How does an antibody grip a surface that is greasy in one stretch and charged in the next? That is the problem posed by the DUF7716 domain-containing protein from Vibrio nigripulchritudo. Its N-terminal strand offers Y2, L3 and P4, with L9 and I17 nearby, and these call for nonpolar partners. Around them lie the acids D13, E20 and D23 and the lysines K5, K8 and K16, which call for opposite charge or hydrogen bonds. A binder has to satisfy both kinds of neighbor at once.

Target: MYLPKKNKLTFSDLSKIIIESNDLNLGTFCIYTTNSDVIISERTDVYIDDYPTGDEEGEDLFSDFVIEHNLELLYYGDQFVDVINNLRAQNVPLTIENIIIAANFWLENDNFFTFSG

The binder is an antibody Fv. Its residues carry the prefix HC (heavy chain) or LC (light chain), numbered sequentially along each chain; a residue without a prefix belongs to the target.

Starting design, heavy then light chain: VH: DVQLQESGPSLVKPSQTLSLTCSVTGDTLSGTLWSWIRKFPGNRLEYMGYVFNDEIADYNPSLKSRISITRDTSKNQYYLDLNSVTTEDTATYYCANLDKDYWGQGTLVTVSA VL: DIVLTQSPATLSVTPGNSVSLSCRASQSIRNALHWYQQKSHESPRLLIKYASTLLSGIPSRFSGSGSGTDFTLSINSVETEDFGMYFCQQGFSDPPTFGGGTKLEIK

Predicted complex (target, then binder):
Amino acid sequence: MYLPKKNKLTFSDLSKIIIESNDLNLGTFCIYTTNSDVIISERTDVYIDDYPTGDEEGEDLFSDFVIEHNLELLYYGDQFVDVINNLRAQNVPLTIENIIIAANFWLENDNFFTFSG
Amino acid sequence: DVQLQESGPSLVKPSQTLSLTCSVTGDTLSGTLWSWIRKFPGNRLEYMGYVFNDEIADYNPSLKSRISITRDTSKNQYYLDLNSVTTEDTATYYCANLDKDYWGQGTLVTVSA
Amino acid sequence: DIVLTQSPATLSVTPGNSVSLSCRASQSIRNALHWYQQKSHESPRLLIKYASTLLSGIPSRFSGSGSGTDFTLSINSVETEDFGMYFCQQGFSDPPTFGGGTKLEIK
């Protein structure tokens, strides 16, 4: 699977990729934005890029693209995939609205949102 | 049932533009990456690039100066244009979607004077 | 670019015997290594994704292992339908790249 890295996407665009995908590329991408304190909406600007590398002191070494565009990490790919897989496990429709709810909840609470009556 | 079908010339002269069409039936072009991949004589595979939507496409750096991948959602087709071809561009060209494991049957394009 | 080196280039096997095909990456690609089969006059067919996940409909005699730089495709008790080309492909870093292939042929 190959993702449109280093492109300005809306969160709606990212969600469509996920909805249309039969499989996600585990742990090979991160989601970046211009302001990591954002409350995610359909129109939130996001970027897909590689995981930061580690230097010998354990500090994240971001790509030139992330640095040049002053981007901030929103999601590690593993975390985002976990959120999506949790939605699937709940038998909840994988819609843009439900993805946004789950993603915002996780960012605020470090836990998965439960869709229930 | 999803089918990808390549169409276009089988013979192109050096310095010309190679233009191919991928026709997609059974699925729509929205939401994922629609790619071109080629196989050279000797079985070497090269990922050429993708189109995602009308604003986003990206290409293998080795081809970036001479490749364009575009789409027409009303026809459910996407296209490859490869400029300034040489005999080294002789290959079998596949349209593909790696996420969905869709592949066309491939079309051999020979570049020869 | 990440270079994938497959070995051996050609592997001759008598049906019923088991084989292992190697793919080595020039740098770590975590588990982002996929295996394809391509028979004569056919399109590539995905066998294994993410090093070890077997696709639905692929016979259980196929398996994959490895992470980082060293990956292996194993075929237990090779059948006559298994002969053909095998390619590894990485999707970890741009551009995606393929290995040079291993030809599996009858001994």

Every verdict on binding below comes from computed interface scores and every structure is a model; nothing here has been measured. Each step alters the working design, which is the best-scoring version so far, and at first that is the starting design. Try to guess each result before reading on.

HC Y50 lies in CDR-H2, against Y2 and P4. What does Y50W do? It scores about level with the working design, which stays as it is. The tryptophan keeps the contact with Y2 and P4, adds a hydrogen bond to Y2 and reaches N7, while neighboring HC I56 loses its own hold on N7. One large aromatic replaces another, so the character of the contact probably changes little.

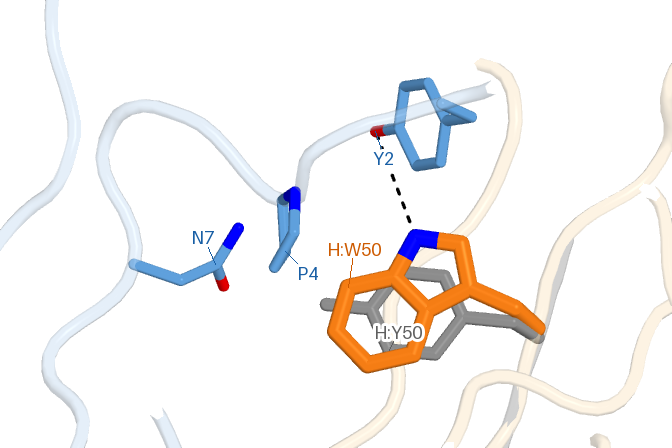
Close-up of HC Y50W, with the old side chain gray, the new one orange and the target's Y2, P4 and N7 blue; the old binder is laid onto the new pose. Dashes in these pictures mark polar contacts in a single prediction; the text goes by what most predictions agree on, which may be fewer bonds.

LC Y50, in CDR-L2, rests against D23 and N25. What happens with Y50Q? It scores far above the working design and is carried forward. The glutamine side chain hydrogen-bonds to the backbone of D23 where the tyrosine only made packing contact. Elsewhere, HC D99 gains backbone hydrogen bonds with N22 and HC K100 settles against E20, although HC L33 loses L3, LC R30 loses Y51 and the LC F92 backbone loses its bond to K5. A plausible reason is that a polar side chain suits this polar patch better than an aromatic ring. Because this change is made alone, the predicted gain belongs to it.

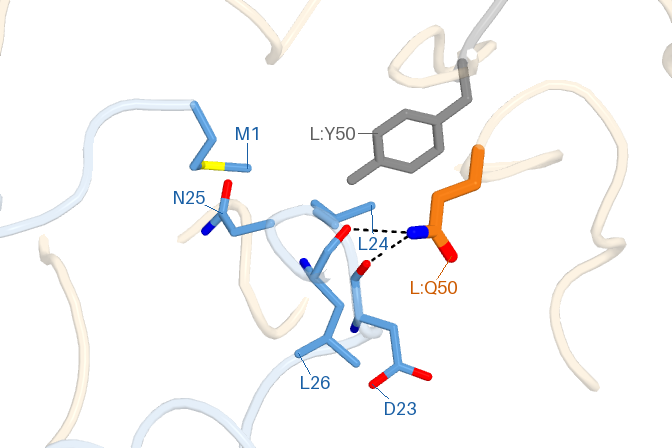
Close-up of LC Y50Q with the target's M1, D23, L24, N25 and L26.

HC F52, also in CDR-H2, sits against L9 and I17. Can a flexible nonpolar chain stand in for the ring, as in F52M? The variant scores below the working design, so F52 stays. Yet methionine still touches L9 and I17, and D13 as well. The contact list therefore doesn't explain the drop; perhaps the rigid aromatic ring simply fills the space better.

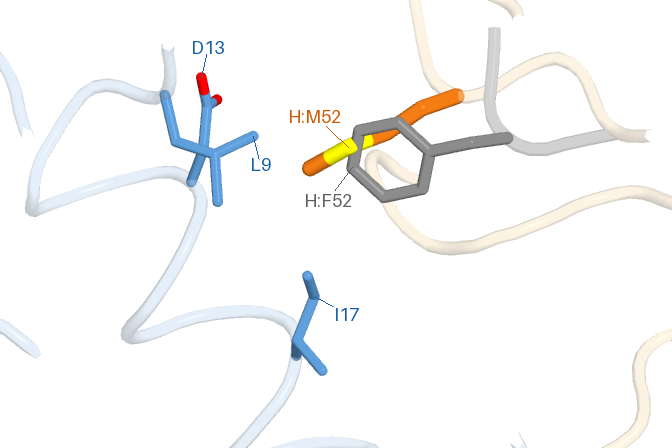
Close-up of HC F52M with the target's L9, D13 and I17.

HC L98, in CDR-H3, comes close to L24 without a firm contact. What if it becomes charged, as L98K? This also scores below the working design, and the leucine is kept. Lysine gets no closer to L24. LC Q50 gains a side-chain hydrogen bond to the backbone of L24, but HC Y47 lets go of Y2 and HC D99 loses its backbone-to-backbone bond with N22. Placing a charge beside a nonpolar leucine, with no acid paired to it, is a likely cost.

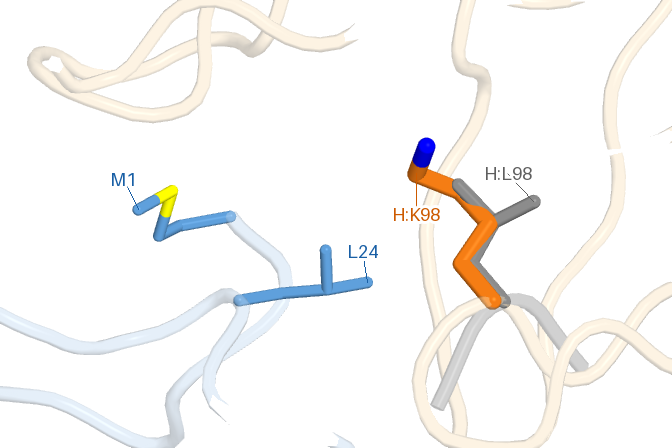
Close-up of HC L98K with the target's M1 and L24.

Now two aromatics arrive together: HC I56Y + HC L98F. HC I56 is in CDR-H2 and leans on N7; HC L98 is unchanged from before. Do larger rings help? The pair scores far below the working design, and neither change is kept. On paper little is lost: the tyrosine still leans on N7, the phenylalanine still only nears L24, and LC Q50 again bonds to the backbone of L24. The contacts leave the size of the fall unexplained, and the step can't say which ring is responsible.

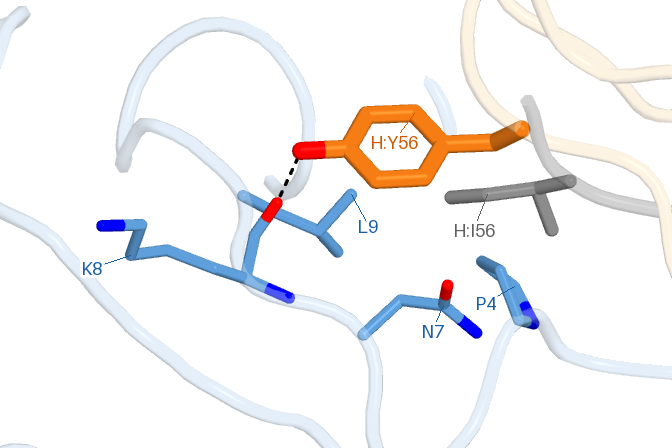
Close-up of HC I56Y with the target's P4, N7, K8 and L9.

LC P95, in CDR-L3, touches Y2. Does P95Y, which sets a ring against that tyrosine, improve matters? It scores below the working design, so the proline remains. This is a surprise if one counts contacts. The new residue still touches Y2 and adds a backbone hydrogen bond to it, the LC F92 backbone bonds to K5 again, and LC D94 forms a salt bridge with K6. None of this accounts for the lower score, a reminder that more contacts need not mean stronger predicted binding.

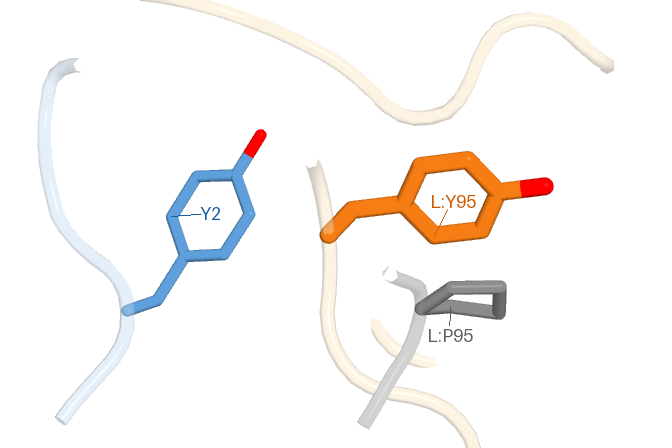
Close-up of LC P95Y with the target's Y2.

HC G31, in CDR-H1, lies near K16, I17 and E20 but has no side chain to offer them. LC L55, in CDR-L2, is close to N22. What does HC G31R + LC L55I bring? The pair scores below the working design and is set aside. The arginine does form a salt bridge with D13, while the isoleucine has no lasting contact. HC D99 picks up side-chain bonds to S21 and to the backbone of N22, and the HC L98 backbone bonds to N22. Against that, HC T32 and HC K100 both lose their packing against E20, and HC D99 loses its backbone-to-backbone bond with N22. The new charge pair may not repay what loosens around it.

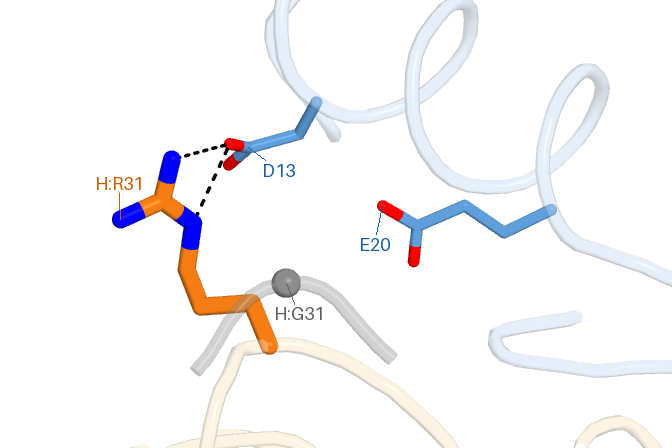
Close-up of HC G31R with the target's D13 and E20.

Back to LC P95, this time with a branched nonpolar residue: P95I. Better, worse or neither? Neither: it scores about the same, and the working design keeps its proline. The isoleucine loses steady contact with Y2 and the modelled pose shifts. HC L33 gains L3, HC F52 gains P4 and HC D99 bonds to the backbone of Y2, while HC T32 leaves E20, HC Y47 leaves Y2 and HC D99 leaves S21. Gains and losses appear roughly to cancel.

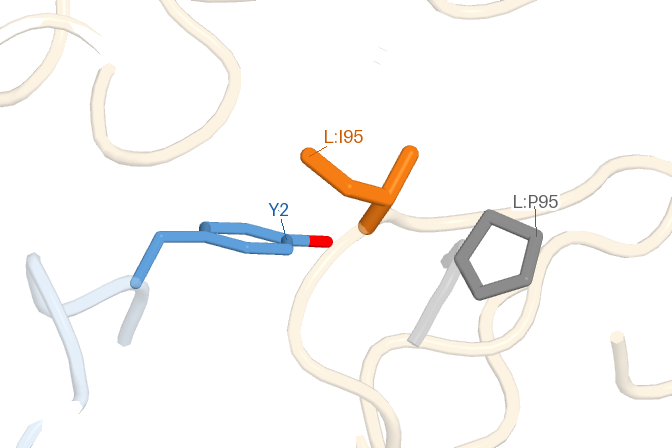
Close-up of LC P95I with the target's Y2.

HC D99, in CDR-H3, is busy: it touches S21, shares backbone hydrogen bonds with N22 and bonds through its side chain to N25. LC P96, in CDR-L3, lies against M1 and Y2. What follows from HC D99K + LC P96W? The combination scores far below the working design, and both originals stay. The model no longer places the binder reliably, so no new contacts can be read. One change reverses a charge and the other adds great bulk; either could be disruptive, and the step doesn't separate them.

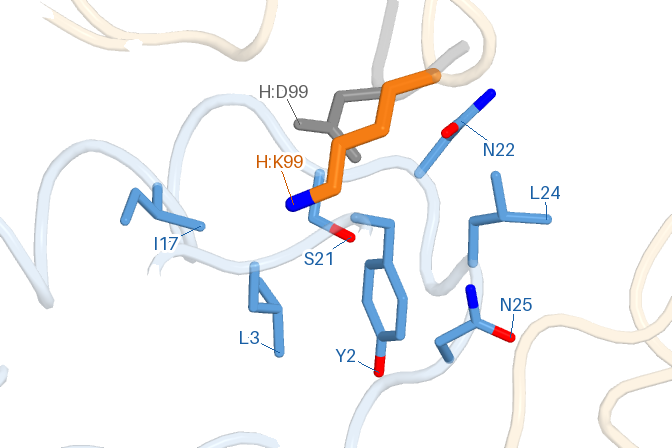
Close-up of HC D99K with the target's Y2, L3, I17, S21, N22, L24 and N25.

Next come four changes at once: HC L33W + HC L98Y + LC L55N + LC D94L. HC L33, in CDR-H1, covers Y2 and P4, and LC D94, in CDR-L3, also touches Y2; HC L98 and LC L55 only come near L24 and N22. How does the set fare? It scores far below the working design and none of it is kept. Again the predicted pose can't be trusted, which leaves the new side chains without readable contacts. Bulkier rings at two leucine positions may crowd the interface, but with four changes together that remains a guess.

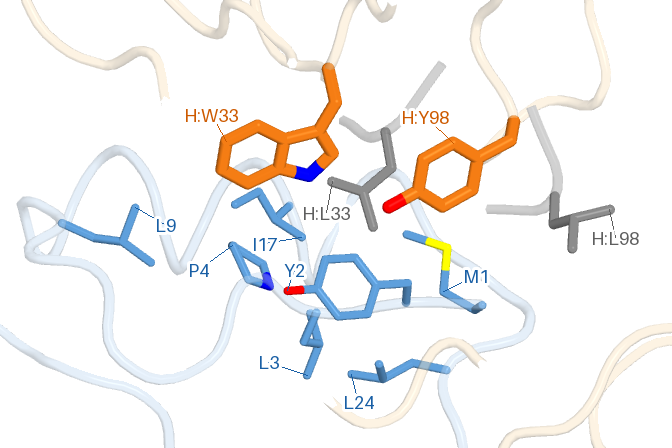
Close-up of HC L33W and HC L98Y with the target's M1, Y2, L3, P4, L9, I17 and L24.

What if two lysines at the interface are altered together with two quieter positions, in HC S30Q + HC K100S + LC K49R + LC P95S? This scores far below the working design, which keeps all four residues. Before the step, HC K100 forms a salt bridge with E20. LC K49 forms one with D23, bonds to the backbone of N22 and touches N22 and L24. LC P95 meets Y2, and HC S30 merely nears E20. Afterward the model settles on no dependable arrangement. Serine can't replace the positive charge facing E20, which may matter, whereas arginine at LC 49 at least keeps its charge. The blame can't be divided further.

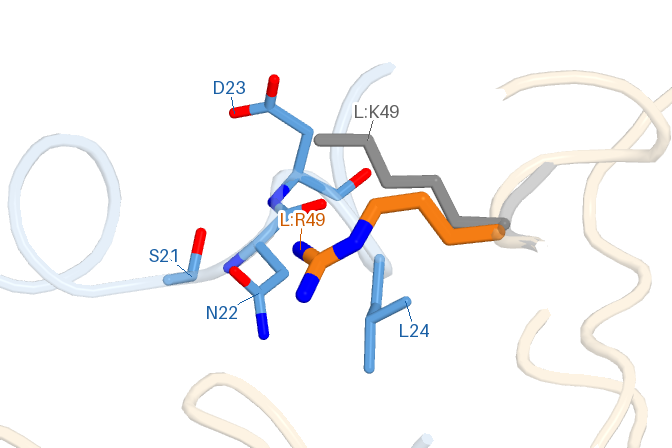
Close-up of LC K49R with the target's S21, N22, D23 and L24; the variant is laid onto the earlier design's pose.

HC G31 returns with an aromatic, alongside an acid in CDR-L2: HC G31Y + LC L55E. Is tyrosine a better answer here than arginine was? The pair scores above the working design, and both changes are carried forward. The tyrosine packs against K16 and hydrogen-bonds to it, where glycine only came near. The glutamate makes no steady contact. HC L33 regains L3, though HC T32 and HC K100 lose packing against E20 and HC D99 loses its backbone-to-backbone bond with N22. Tyrosine's mix of ring and hydroxyl plausibly suits K16, but the two changes share the credit.

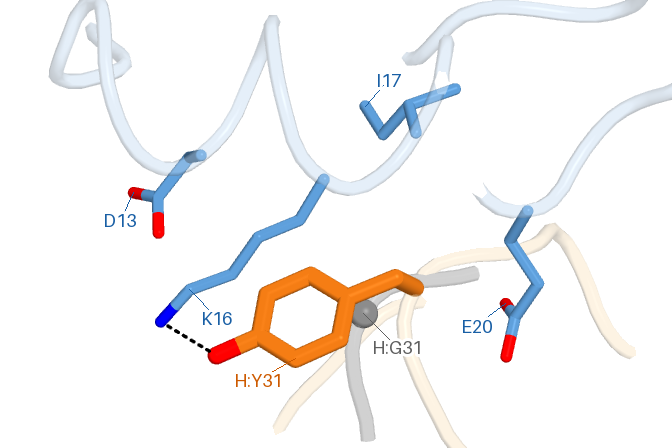
Close-up of HC G31Y with the target's D13, K16, I17 and E20.

HC I56 still leans on N7. Can a small polar residue do the job, as I56S? No: it scores far below the working design, and the isoleucine stays. Serine comes near N7 without a firm contact, and HC Y31 loses its hydrogen bond to K16. The likely cost is the lost nonpolar bulk, and since this change stands alone, the predicted fall can be charged to it.

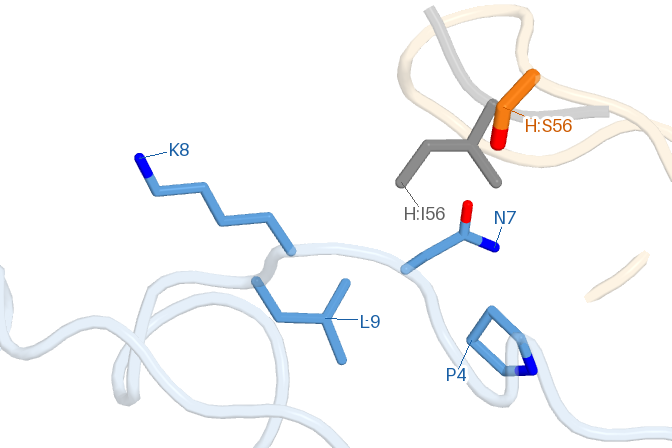
Close-up of HC I56S with the target's P4, N7, K8 and L9.

What becomes of the heavy-chain surface under HC Y31D + HC L33G + HC Y50F + HC F52N? The set scores far below the working design, and all four are dropped. Beforehand HC Y31 holds K16, HC L33 covers Y2, L3 and P4, HC Y50 touches P4, and HC F52 touches P4 and I17. Afterward the binder sits in a different pose. The aspartate has no steady contact, the glycine only nears N7, the phenylalanine rests on K6, and the asparagine touches N7 and bonds to the backbone of K6. Much nonpolar surface is gone, a probable reason for the fall, though no single change can be blamed.

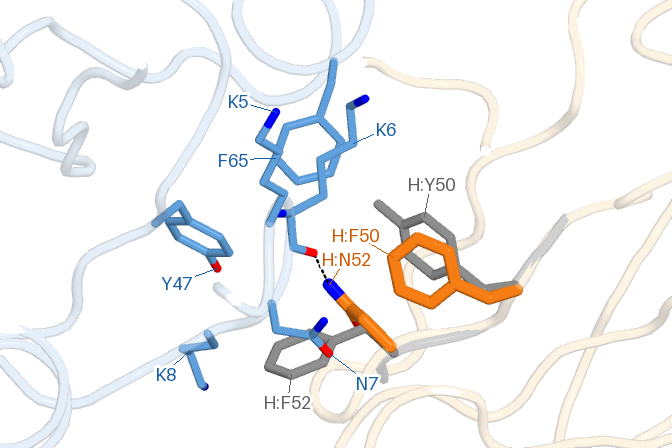
Close-up of HC Y50F and HC F52N with the target's K5, K6, N7, K8, Y47 and F65; the old binder is laid onto the new pose.

LC G91, in CDR-L3, lies close to Y2, N25 and T28, while HC L33 still covers Y2, L3 and P4. Is there room for HC L33Y + LC G91F? Apparently not: the pair scores far below the working design, and both originals remain. The predicted pose is unreliable, so the new rings can't be assigned contacts. Added bulk at two close-fitting positions is the likeliest trouble, without showing which one matters more.

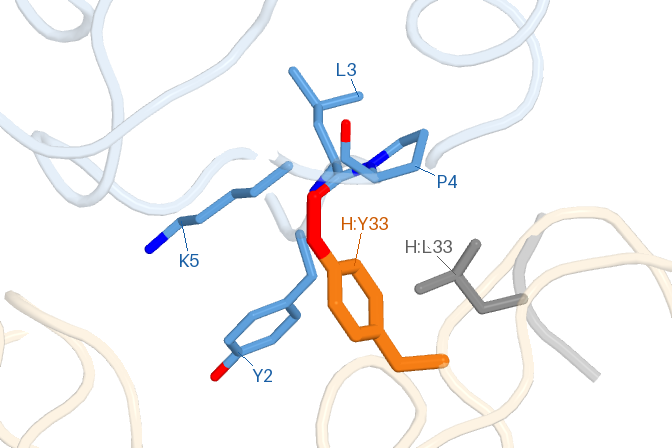
Close-up of HC L33Y with the target's Y2, L3, P4 and K5.

HC D99 now touches M1 but sits close to D23, a like charge. What does HC S30N + HC A57S + HC D99N + LC G91A do? It scores above the working design, and all four changes are carried forward. The asparagine bonds to the backbone of Y2 and packs against that residue, and LC A91 also gains contact with Y2. HC K100 recovers its salt bridge and packing with E20. HC N30 only nears E20, as the serine did, and HC S57 touches nothing, like the alanine before it. Removing a negative charge near D23 is a sensible explanation, but the four changes arrive together.

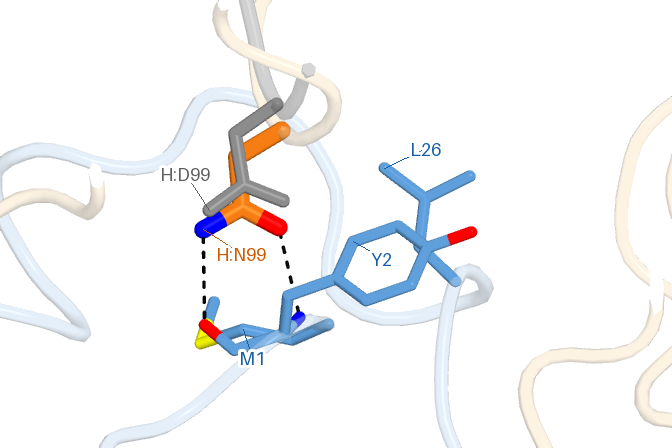
Close-up of HC D99N with the target's M1, Y2 and L26.

This last version is the best overall, and it is predicted to bind far better than the starting design. It carries HC S30N, HC G31Y, HC A57S, HC D99N, LC Y50Q, LC L55E and LC G91A.

Final design, heavy then light chain: VH: DVQLQESGPSLVKPSQTLSLTCSVTGDTLNYTLWSWIRKFPGNRLEYMGYVFNDEISDYNPSLKSRISITRDTSKNQYYLDLNSVTTEDTATYYCANLNKDYWGQGTLVTVSA VL: DIVLTQSPATLSVTPGNSVSLSCRASQSIRNALHWYQQKSHESPRLLIKQASTLESGIPSRFSGSGSGTDFTLSINSVETEDFGMYFCQQAFSDPPTFGGGTKLEIK

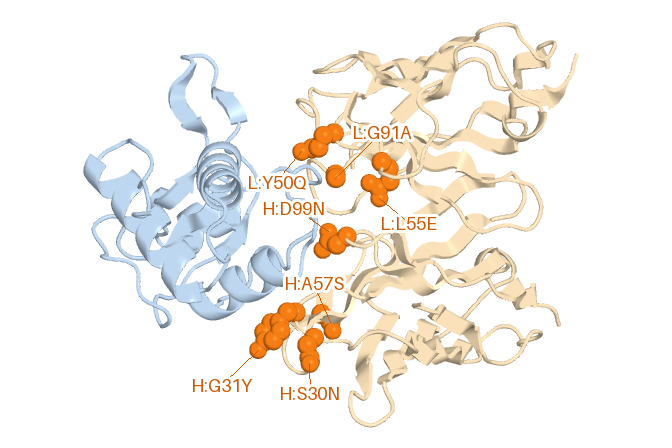
The whole final complex, target pale blue and binder pale orange, with the side chains that differ from the start shown as orange spheres.

What, then, does this target want from a binder? The predictions favor a nonpolar heavy-chain face over Y2, L3, P4 and I17. Leucine at HC 33 and phenylalanine at HC 52 serve it. Methionine at HC 52 scores lower, and every replacement at HC 33 appears only in losing combinations. HC 50 accepts tyrosine or tryptophan about equally. HC 56 wants isoleucine's bulk beside N7, since serine alone costs a great deal. HC 98 favors leucine over lysine.

Around this face, charge and polarity need matching. Lysines at HC 100 and LC 49 pair with E20 and D23, and LC R30 pairs with D78. Glutamine at LC 50 is the clearest single gain, bonding in the final model to the backbone of N25. Tyrosine at HC 31, facing K16, and asparagine at HC 99, against Y2, look favorable, but each improved the score in company.

In the light chain, small residues seem to suit the surroundings of Y2: alanine at LC 91, and proline at LC 95, where isoleucine does as well and tyrosine does worse. What to avoid is an unpaired charge beside nonpolar residues, the loss of nonpolar bulk and, more tentatively, large rings in close-fitting places. Like charges also deserve a look: in the final model HC D27 still lies near E20 and LC E55 near D23.